Q: The target is a Roadblock/LAMTOR2 domain-containing protein from Desulfurobacteriaceae.

Target sequence: MTNIAEKAMEEIPYITGYAAVKFNGDILSITGEETEKILNDIQAIVKNYINIYQTLGEYAVGIPKEILMNTTEITLLIRLFYNNEFFQLALLKKDANLGYTRYMLHQYSKVIAEEV

Starting antibody Fv, numbered sequentially along each chain: VH: QVQLQQSDAELVKPGASVKISCKASGYTNKYYNMHWVKQKPEQGLEWIGYINMYNGYTKYNEKFKGKATLTADKSSSTAYMQLNSLTSEDSAVYFCKMSNGLYWGQGTTLTVSS VL: DIVMTQSQKFMSTSLGNRVSVTCKASQNIFNSVAWFQQKPGQSPKTLIYSATNRKSGVPDRFTGSGSGTDFTLTINNVQSEDLAEYFCQQDFFGTVTFGGGTKLEIK

The predicted pose of the binder on its target:
């Protein structure tokens, strides 16, 4: 398995943590001490996010794709990928370039999909 | 090739405890979950819980909380399941398996008999 | 809890025929389904994961289909060694539930 977490830390200058995790909890790649501390809570958030959309009816509102959570100091960006049923989490410094980050997470998703 | 090797069959008395092991070999991913499954004769499969081999996080089927305790030794790639306060209802074959069900252990038969 | 229902407990067929085993989930689990084959006295063997992906070494006469709530394992050109019990499993949010199983017999 390509170490996507190391790749993310090298390629996204304002990133402080990264995880790729299957919806079922299997960890695909992870780095960052803070990321490891919050991972189980993030999985619970993703579960509830998916359940909300299932309750509302997929036809009317589509399927969940992204959660963006801001604090006064950081941004947590979560993107969901249904073909291989995983999410990516990026912990980002304030004022991160979210467009570039989304692009890079998309590129990583292609590598992950080929390897899983 | 990936292999899950479980410890040998056990014959124990009611009220005792037993610890079953499952050693993974040939698998290099360190982040996986090890699951445990119970099967009584001519019955279906019951999920007991899992342990994450990297960080030790456990999740249990509510039915088995207090009955089963999952631990791991990640340096030896070995997962353990301890079953406490055994009764005849605990007599079954117990399997370990990796996530997604891709690899299964050979099973460990537990017989609880007076 | 996500319930997995296999409505047929027994199925009979003849060698060379096509048979389909079905499994229904109590909620949308996308593709988070695996199918197992189990013979008496043996551990289960994985046939299909992620609803449609055949595990390496499984004959291509085994196919998985479906998504969402309705899933099917199809066995084409049934062979004598396919006599077994077949289980579906979901693991969508990490908790696991199994279908009740479907026993395949040959007349």
């Amino acid at each position: 398995m390509t170490n996507i977490a190391e790749k993310a830390m090298e390629e996204i200058p304002y990133i402080t943590g990264y995880a790729a995790v299957k919806f079922n909890g299997d960890i695909l790649s992870i780095t960052g001490e803070e990321t490891e501390k919050i991972l189980n809570d993030i999985q619970a958030i993703v579960k509830n996010y998916i359940n909300i959309y299932q309750t509302l009816g997929e036809y009317a509102v589509g399927i969940p794709k992204e959660i963006l959570m801001n604090t006064t100091e950081i941004t947590l960006l979560i993107r969901l990928f249904y073909n291989n049923e995983f999410f990516q989490l990026a912990l980002l410094k304030k004022d991160a370039n979210l467009g570039y980050t989304r692009y890079m997470l998309h590129q990583y998703s292609k590598v992950i999909a080929e390897e899983v | 090739q990936v292999q899950l090797q479980q410890s040998d069959a056990e014959l124990v008395k009611p009220g005792a405890s037993v610890k079953i092991s499952c050693k993974a070999s040939g698998y290099t991913n360190k982040y996986y979950n090890m699951h445990w499954v119970k099967q009584k004769p001519e019955q279906g499969l019951e999920w007991i819980g899992y342990i994450n081999m990297y960080n030790g996080y456990t999740k249990y089927n509510e039915k088995f909380k207090g009955k089963a305790t999952l631990t791991a030794d990640k340096s030896s790639s070995t997962a353990y399941m301890q079953l406490n306060s055994l009764t005849s209802e605990d007599s079954a074959v117990y399997f370990c398996k990796m996530s997604n069900g891709l690899y299964w252990g050979q099973g460990t038969t537990l017989t609880v008999s007076s | 809890d996500i319930v997995m229902t296999q409505s047929q407990k027994f199925m009979s067929t003849s060698l060379g025929n096509r048979v389909s085993v079905t499994c229904k989930a109590s909620q949308n689990i996308f593709n988070s389904v695996a199918w197992f084959q189990q013979k008496p006295g043996q551990s289960p063997k994985t046939l299909i994961y992620s609803a449609t992906n055949r595990k390496s070494g499984v004959p291509d006469r085994f196919t998985g289909s479906g998504s969402g709530t309705d899933f099917t394992l199809t066995i084409n050109n049934v062979q004598s060694e396919d006599l077994a019990e077949y289980f579906c499993q979901q693991d969508f949010f990490g908790t696991v539930t199994f279908g009740g199983g479907t026993k395949l017999e040959i007349k």

A: Every structure and outcome here is a computed prediction, with no binding measurements behind it.

Q: Heavy N52, in CDR-H2, only grazes target I27. Does N52R leave affinity intact?

A: Predicted affinity actually increases, and this candidate becomes the baseline. Arginine hydrogen-bonds to target N40, probably because it can reach a helix that asparagine cannot. Some hydrogen bonds elsewhere are lost, including heavy Y54's to target E36.

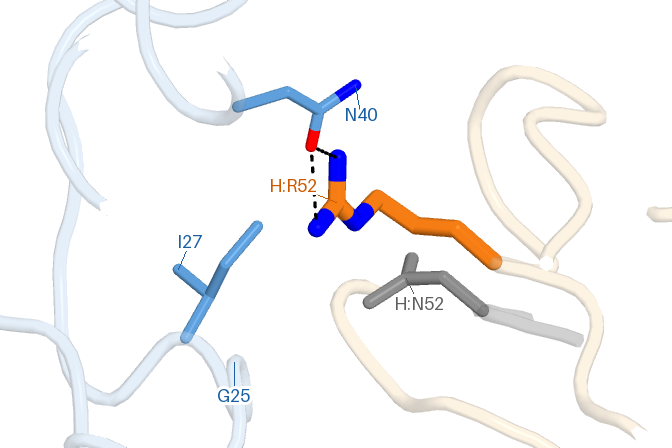
Heavy N52R near target G25, I27 and N40, with the old side chain gray, the new one orange and target residues blue. Dashes in these pictures mark polar contacts in a single prediction; some don't hold up in repeat predictions, and the text doesn't count them.

Q: In CDR-L1, light N31 rests against target E85, and light S32 bonds to it through the backbone. In CDR-L3, light F93 lies against target F23, Q43, V46, K47 and I50, while light G94 skims F23, N24 and Q43. Any benefit from light N31E, S32Q, F93L and G94L?

A: None; together they are a predicted liability. Both leucines find contacts and light Q32 bonds to target E85, but light L93 loses target I50. Light E31 also puts negative charge beside target E85, so repulsion may contribute.

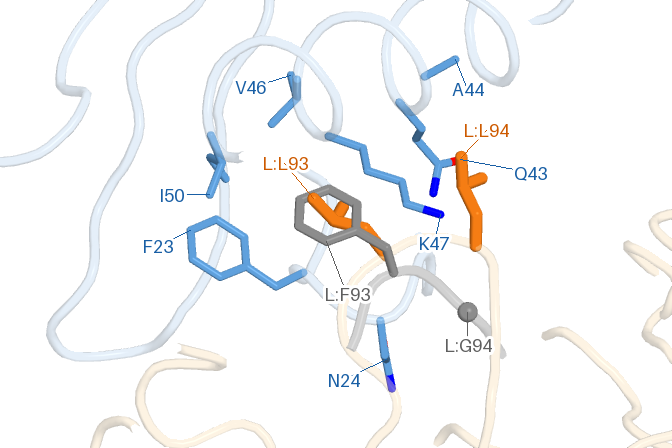
Light F93L and G94L near target F23, N24, Q43, V46, K47 and I50.

Q: Heavy S99, in CDR-H3, hydrogen-bonds to target D26, and light S32 has its backbone bond to target E85. Which way do heavy S99R and light S32T push binding?

A: Downward, in the prediction. Threonine keeps the backbone bond, but arginine hardly reaches target D26 despite the opposite charge. That spot may suit a short hydroxyl group better.

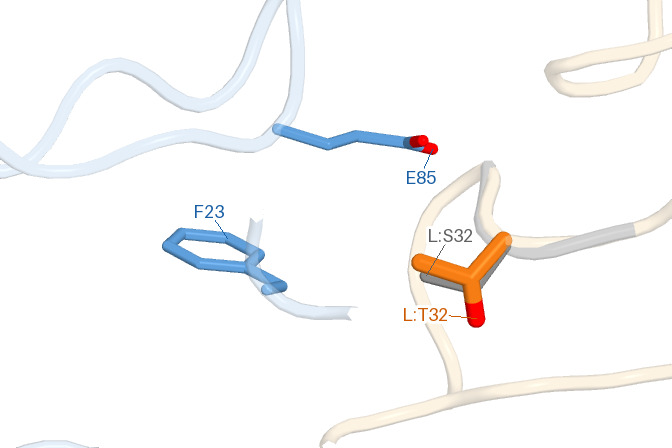
Light S32T near target F23 and E85.

Q: Are heavy S99L and light G94A likely to hurt? The serine bonds to target D26, and the glycine skims target F23, N24 and Q43.

A: Yes, predicted binding falls sharply. Alanine settles against target N24, but leucine has no lasting target contact. It cannot replace serine's hydrogen bond, a plausible cost, though either mutation could be responsible.

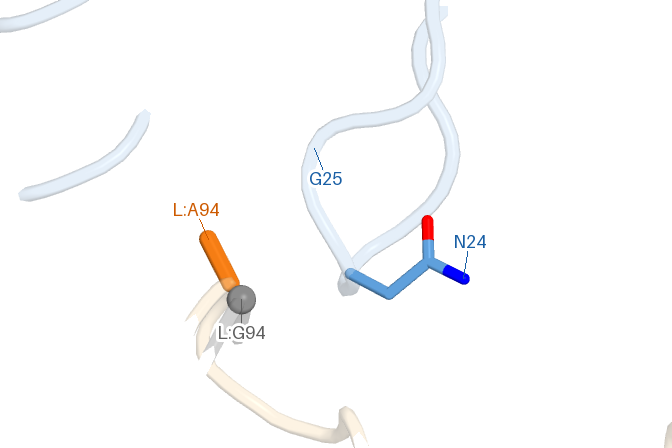
Light G94A near target N24 and G25.

Q: Heavy N55, in CDR-H2, has no regular contact with the target. Which binds more strongly, N55E or the baseline?

A: Neither; they look equivalent in the prediction. Glutamate also stays clear of the target, which probably makes its charge unimportant. The baseline stays.

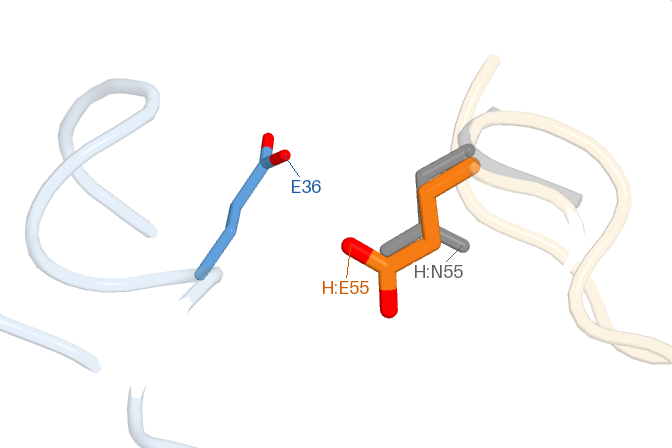
Heavy N55E with target E36.

Q: Heavy Y31, in CDR-H1, lies against target I27 and I30, and light G94 skims target F23, N24 and Q43. Do heavy Y31F and light G94M leave affinity intact?

A: No, predicted affinity drops. Phenylalanine keeps both isoleucines. Methionine meets target N24, G25 and Q43, while light F93 loses Q43. The contacts offer no clear explanation.

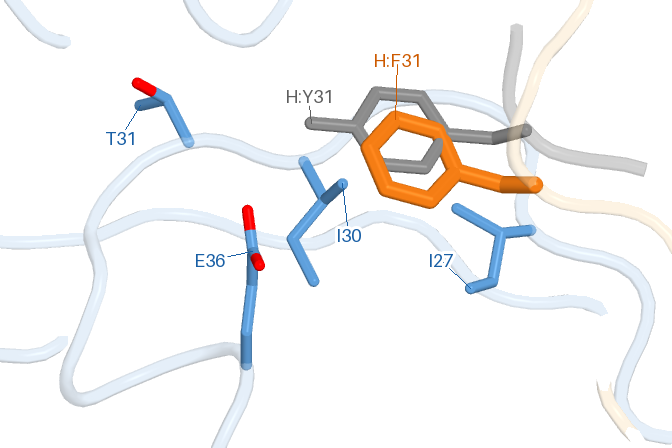
Heavy Y31F near target I27, I30, T31 and E36.

Q: Heavy M34, in CDR-H1, is away from the target, while light F30, in CDR-L1, rests against target I50 and Y82. Any benefit from heavy M34L with light F30N?

A: Yes, a predicted benefit, and both enter the baseline. Leucine remains out of contact. Asparagine bonds to the backbone of target Y82 and nestles against Y82 and E85, and light F92 regains a backbone bond with target N24. A small polar group seems to suit this patch, although the mutations are not separated.

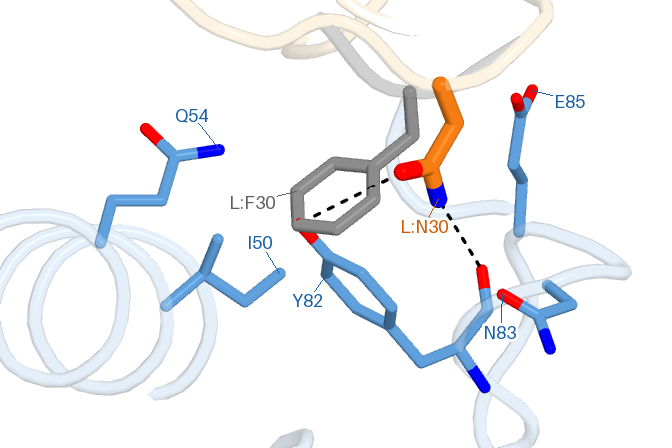
Light F30N near target I50, Q54, Y82, N83 and E85.

Q: Neither heavy N29, in CDR-H1, nor light V33, in CDR-L1, holds a target contact. In which direction do heavy N29H and light V33L push binding?

A: Nowhere; predicted binding stays put, as does the baseline. Neither replacement engages the target, which likely explains it.

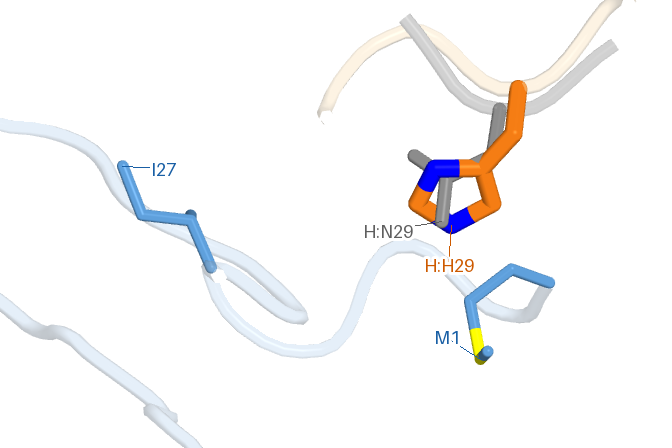
Heavy N29H with target M1 and I27.

Q: Light N30 bonds to target Y82's backbone and touches Y82 and E85, while light G94 brushes target F23 and N24. Are light N30W and G94N likely to hurt?

A: Yes, the predicted loss is large. Light N94 gains a backbone bond with target N24. Tryptophan, however, trades the bond to target Y82 for packing against I50 and Y82, much like the original phenylalanine. That again suggests a polar preference at light 30.

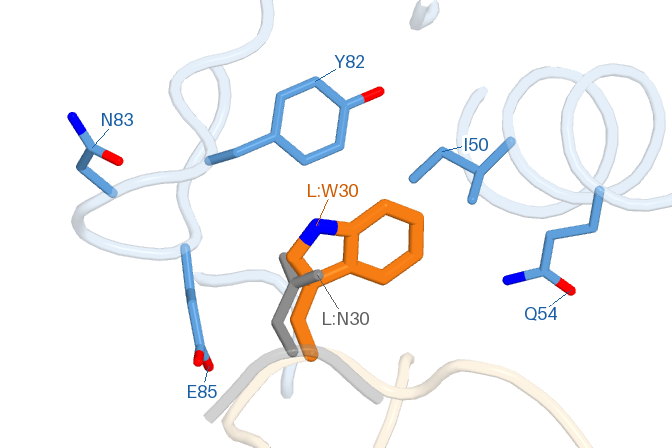
Light N30W near target I50, Q54, Y82, N83 and E85.

Q: Heavy N29 is out of contact. Heavy R52 touches target I27 and bonds to G25's backbone, and heavy Y57, in CDR-H2, rests against target N40. Light F92, in CDR-L3, meets target F23, I50 and E85 and shares a backbone bond with N24. How do heavy N29Y, R52S and Y57P plus light F92W rank against the baseline?

A: They are predicted to bind about equally, so none is kept. Serine and proline leave the target, and tryptophan retains only target F23 and I50. Heavy Y29, though, reaches target M1 and bonds to L28's backbone. That gain may offset the losses, so the arginine is evidently not indispensable.

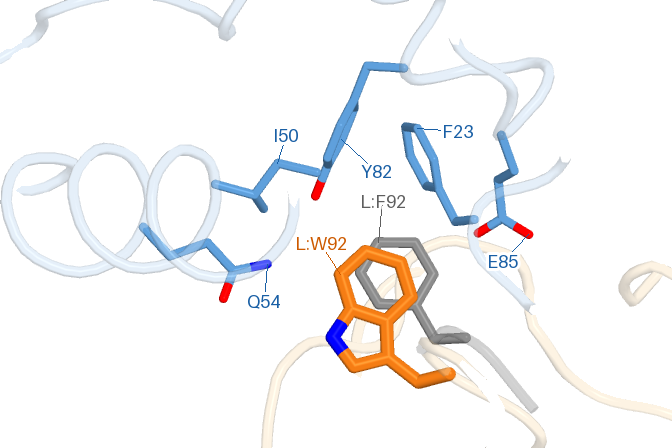
Light F92W near target F23, I50, Q54, Y82 and E85.

Q: Heavy Y50, in CDR-H2, makes no lasting contact. Light N28, in CDR-L1, bonds through its backbone to target Q54, light S32 bonds to target E85, and light G94 brushes target F23 and N24. Does affinity survive heavy Y50M with light N28G, S32H and G94S?

A: No, predicted affinity drops steeply. The candidate has no reliable placement on the target, so contacts cannot explain the loss.

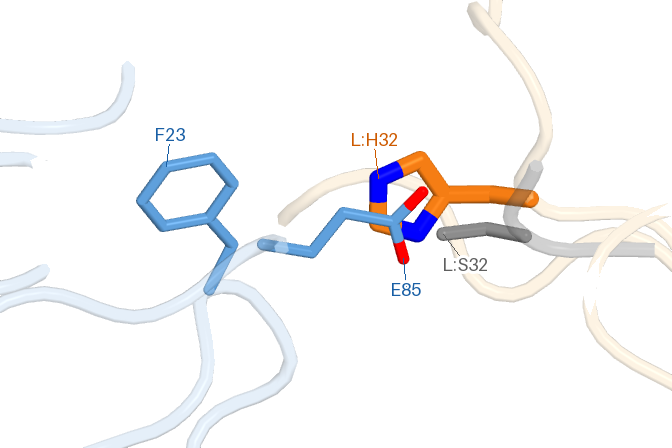
Light S32H, laid onto the earlier design's pose, with target F23 and E85.

Q: Heavy N29 and heavy G101, the latter in CDR-H3, are off the interface. Light N31 and S32 bond to target E85 through their backbones, and the serine uses its side chain too. Any benefit from heavy N29H and G101N with light N31K and S32A?

A: Yes, binding is predicted to improve, and all four join the baseline. Heavy H29 just grazes target M1, and heavy N101 makes no contact. Both backbone bonds to target E85 survive, so serine's hydroxyl seems dispensable. Lysine may complement that glutamate's charge, but no salt bridge appears and no single mutation can take the credit.

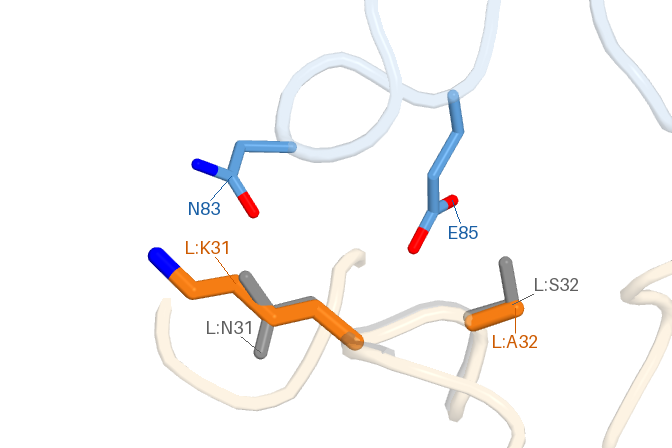
Light N31K and S32A near target N83 and E85.

Q: Light N28 has its backbone bond to target Q54, and light D91, in CDR-L3, hydrogen-bonds to target N24. Where do light N28L and D91R push binding?

A: Far downward, in the prediction, with no dependable pose to inspect. Replacing a short hydrogen-bond acceptor with a long positive side chain could disrupt the fit at target N24, but that is conjecture.

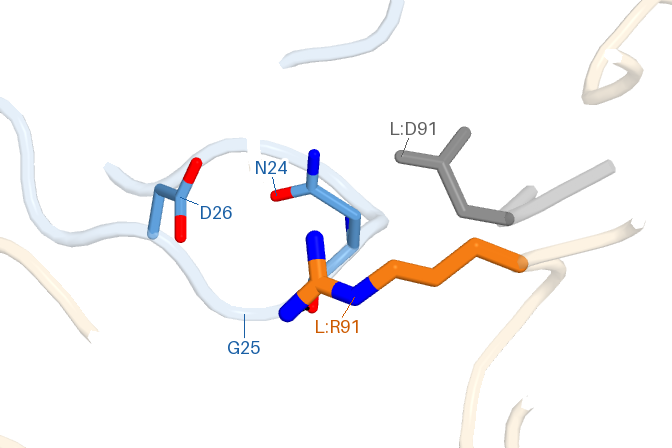
Light D91R with target N24, G25 and D26.

Q: Light I29, in CDR-L1, only brushes target E85, and light G94 does the same to target N24. Are light I29L and G94D likely to hurt?

A: No, the predicted interaction stays about the same, and the baseline stands. Leucine remains marginal, while aspartate and heavy R52 both gain bonds to target Q43. So light 94 need not be glycine, and extra hydrogen bonds need not bring an advantage.

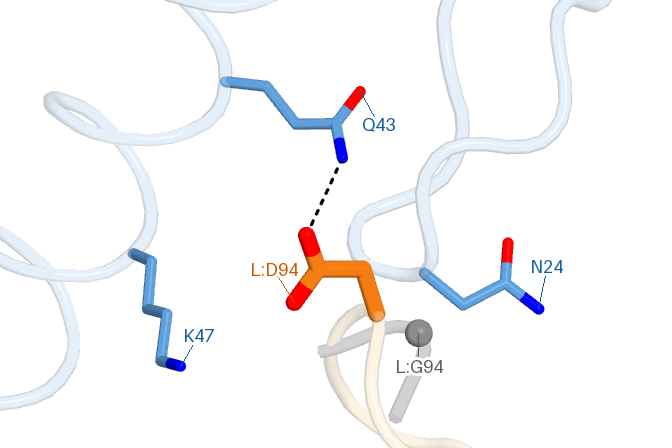
Light G94D near target N24, Q43 and K47.

Q: Heavy Y54, in CDR-H2, lies against target I30 and E36 and hydrogen-bonds to E36. Which is stronger, Y54W or the baseline?

A: The baseline is predicted to bind more strongly. Tryptophan shifts to target I27. Meanwhile heavy Y31 loses target L28, heavy N33 its bond to target D26, and heavy R52 its bond to target G25. The larger ring probably displaces its neighbors.

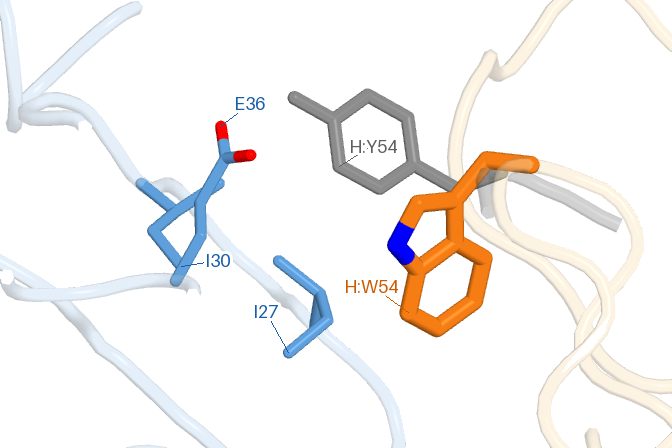
Heavy Y54W near target I27, I30 and E36.

Q: Heavy N33, in CDR-H1, and heavy S99 bond to target D26, and heavy Y57 touches target N40. Light F92 meets target F23, I50, Y82 and E85 and bonds to N24's backbone. Do heavy N33H, Y57W and S99G with light F92L leave affinity intact?

A: No, predicted affinity falls. Tryptophan keeps target N40, but histidine bonds to target G25's backbone instead of D26, and glycine offers D26 no bond. Leucine keeps only the backbone link to target N24. Losing the aspartate's partners and the aromatic packing could both matter.

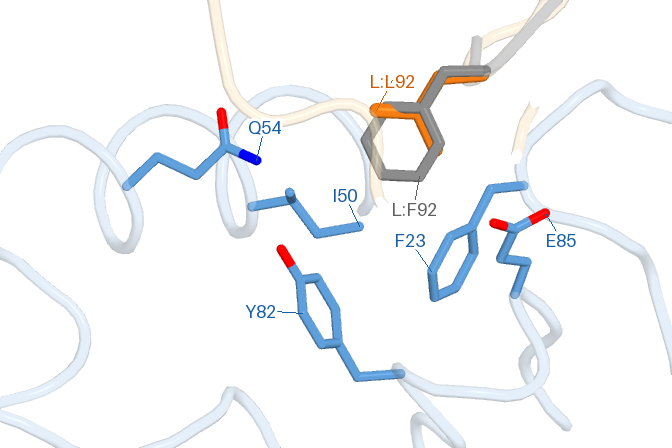
Light F92L near target F23, I50, Q54, Y82 and E85.

Q: Heavy Y54 touches target I30 and bonds to E36, and light N28's backbone bonds to target Q54. Any benefit from heavy Y54L with light N28S?

A: No benefit and no harm are predicted, so the baseline remains. Serine preserves the backbone bond, while leucine merely skims target I27 and E36. Tyrosine's hydrogen bond thus seems optional, pointing to bulk as tryptophan's problem.

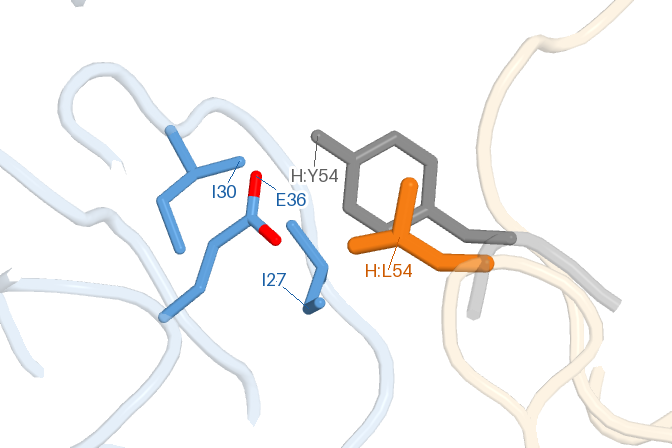
Heavy Y54L near target I27, I30 and E36.

Q: Heavy Y31 covers target I27, L28 and I30, and heavy Y54 meets target I30 and E36. Heavy S99 bonds to target D26, and light N28 to target Q54. Which way do heavy Y31N, Y54F and S99L with light N28H push binding?

A: Steeply downward, in the prediction. Phenylalanine keeps its packing without the hydrogen bond, and histidine adds a bond to target Q54. But asparagine retains only target I27, leucine cannot bond to target D26, and light A32 loses its bond to target E85. Reduced hydrophobic cover and the missing serine are plausible causes.

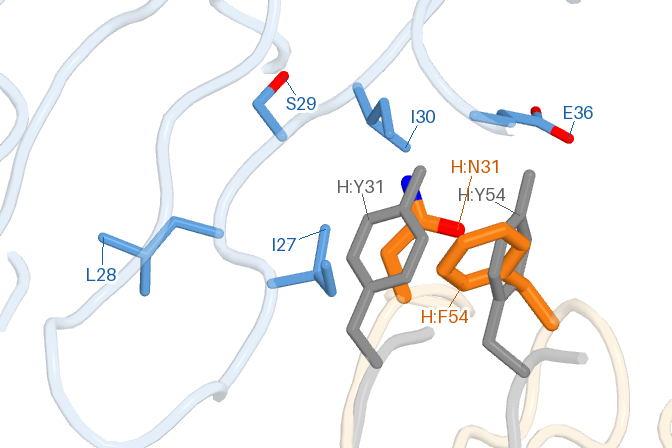
Heavy Y54F and Y31N near target I27, L28, S29, I30 and E36.

Q: Which design is best overall?

A: The one carrying heavy N29H, M34L, N52R and G101N with light F30N, N31K and S32A. It is predicted to bind far better than the start, with a confidently modelled interface.

Final sequence: VH: QVQLQQSDAELVKPGASVKISCKASGYTHKYYNLHWVKQKPEQGLEWIGYIRMYNGYTKYNEKFKGKATLTADKSSSTAYMQLNSLTSEDSAVYFCKMSNNLYWGQGTTLTVSS VL: DIVMTQSQKFMSTSLGNRVSVTCKASQNINKAVAWFQQKPGQSPKTLIYSATNRKSGVPDRFTGSGSGTDFTLTINNVQSEDLAEYFCQQDFFGTVTFGGGTKLEIK

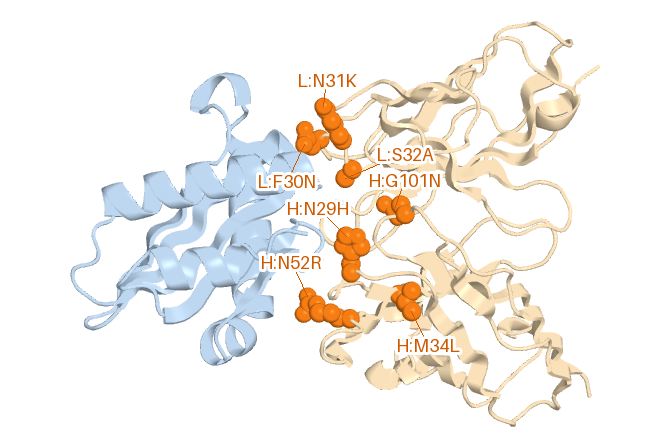
The final complex, with the target pale blue, the binder pale orange and side chains that differ from the start as orange spheres.

Q: What does this target want from a binder?

A: The predictions favor short polar groups facing the target's loop: heavy N33 and S99 for target D26, and light D91 for target N24. Aromatics cover the hydrophobic patches, with heavy Y31 over target I27, L28 and I30, and light F92 and F93 around target F23, K47 and I50. Arginine at heavy 52 usefully spans target G25 and N40.

In CDR-L1, they favor asparagine at light 30, bonding to target E85 and the backbone of Y82 and N83. Backbone bonds from light 31 and 32 also hold target E85, with lysine and alanine fitting there, while light Q27 and N28 hold target Q54.

The clearest thing to avoid is tryptophan at heavy 54. The predictions also disfavor replacing heavy S99 or light D91, large aromatics at light 30, and negative charge beside target E85, though those warnings come only from combined mutations.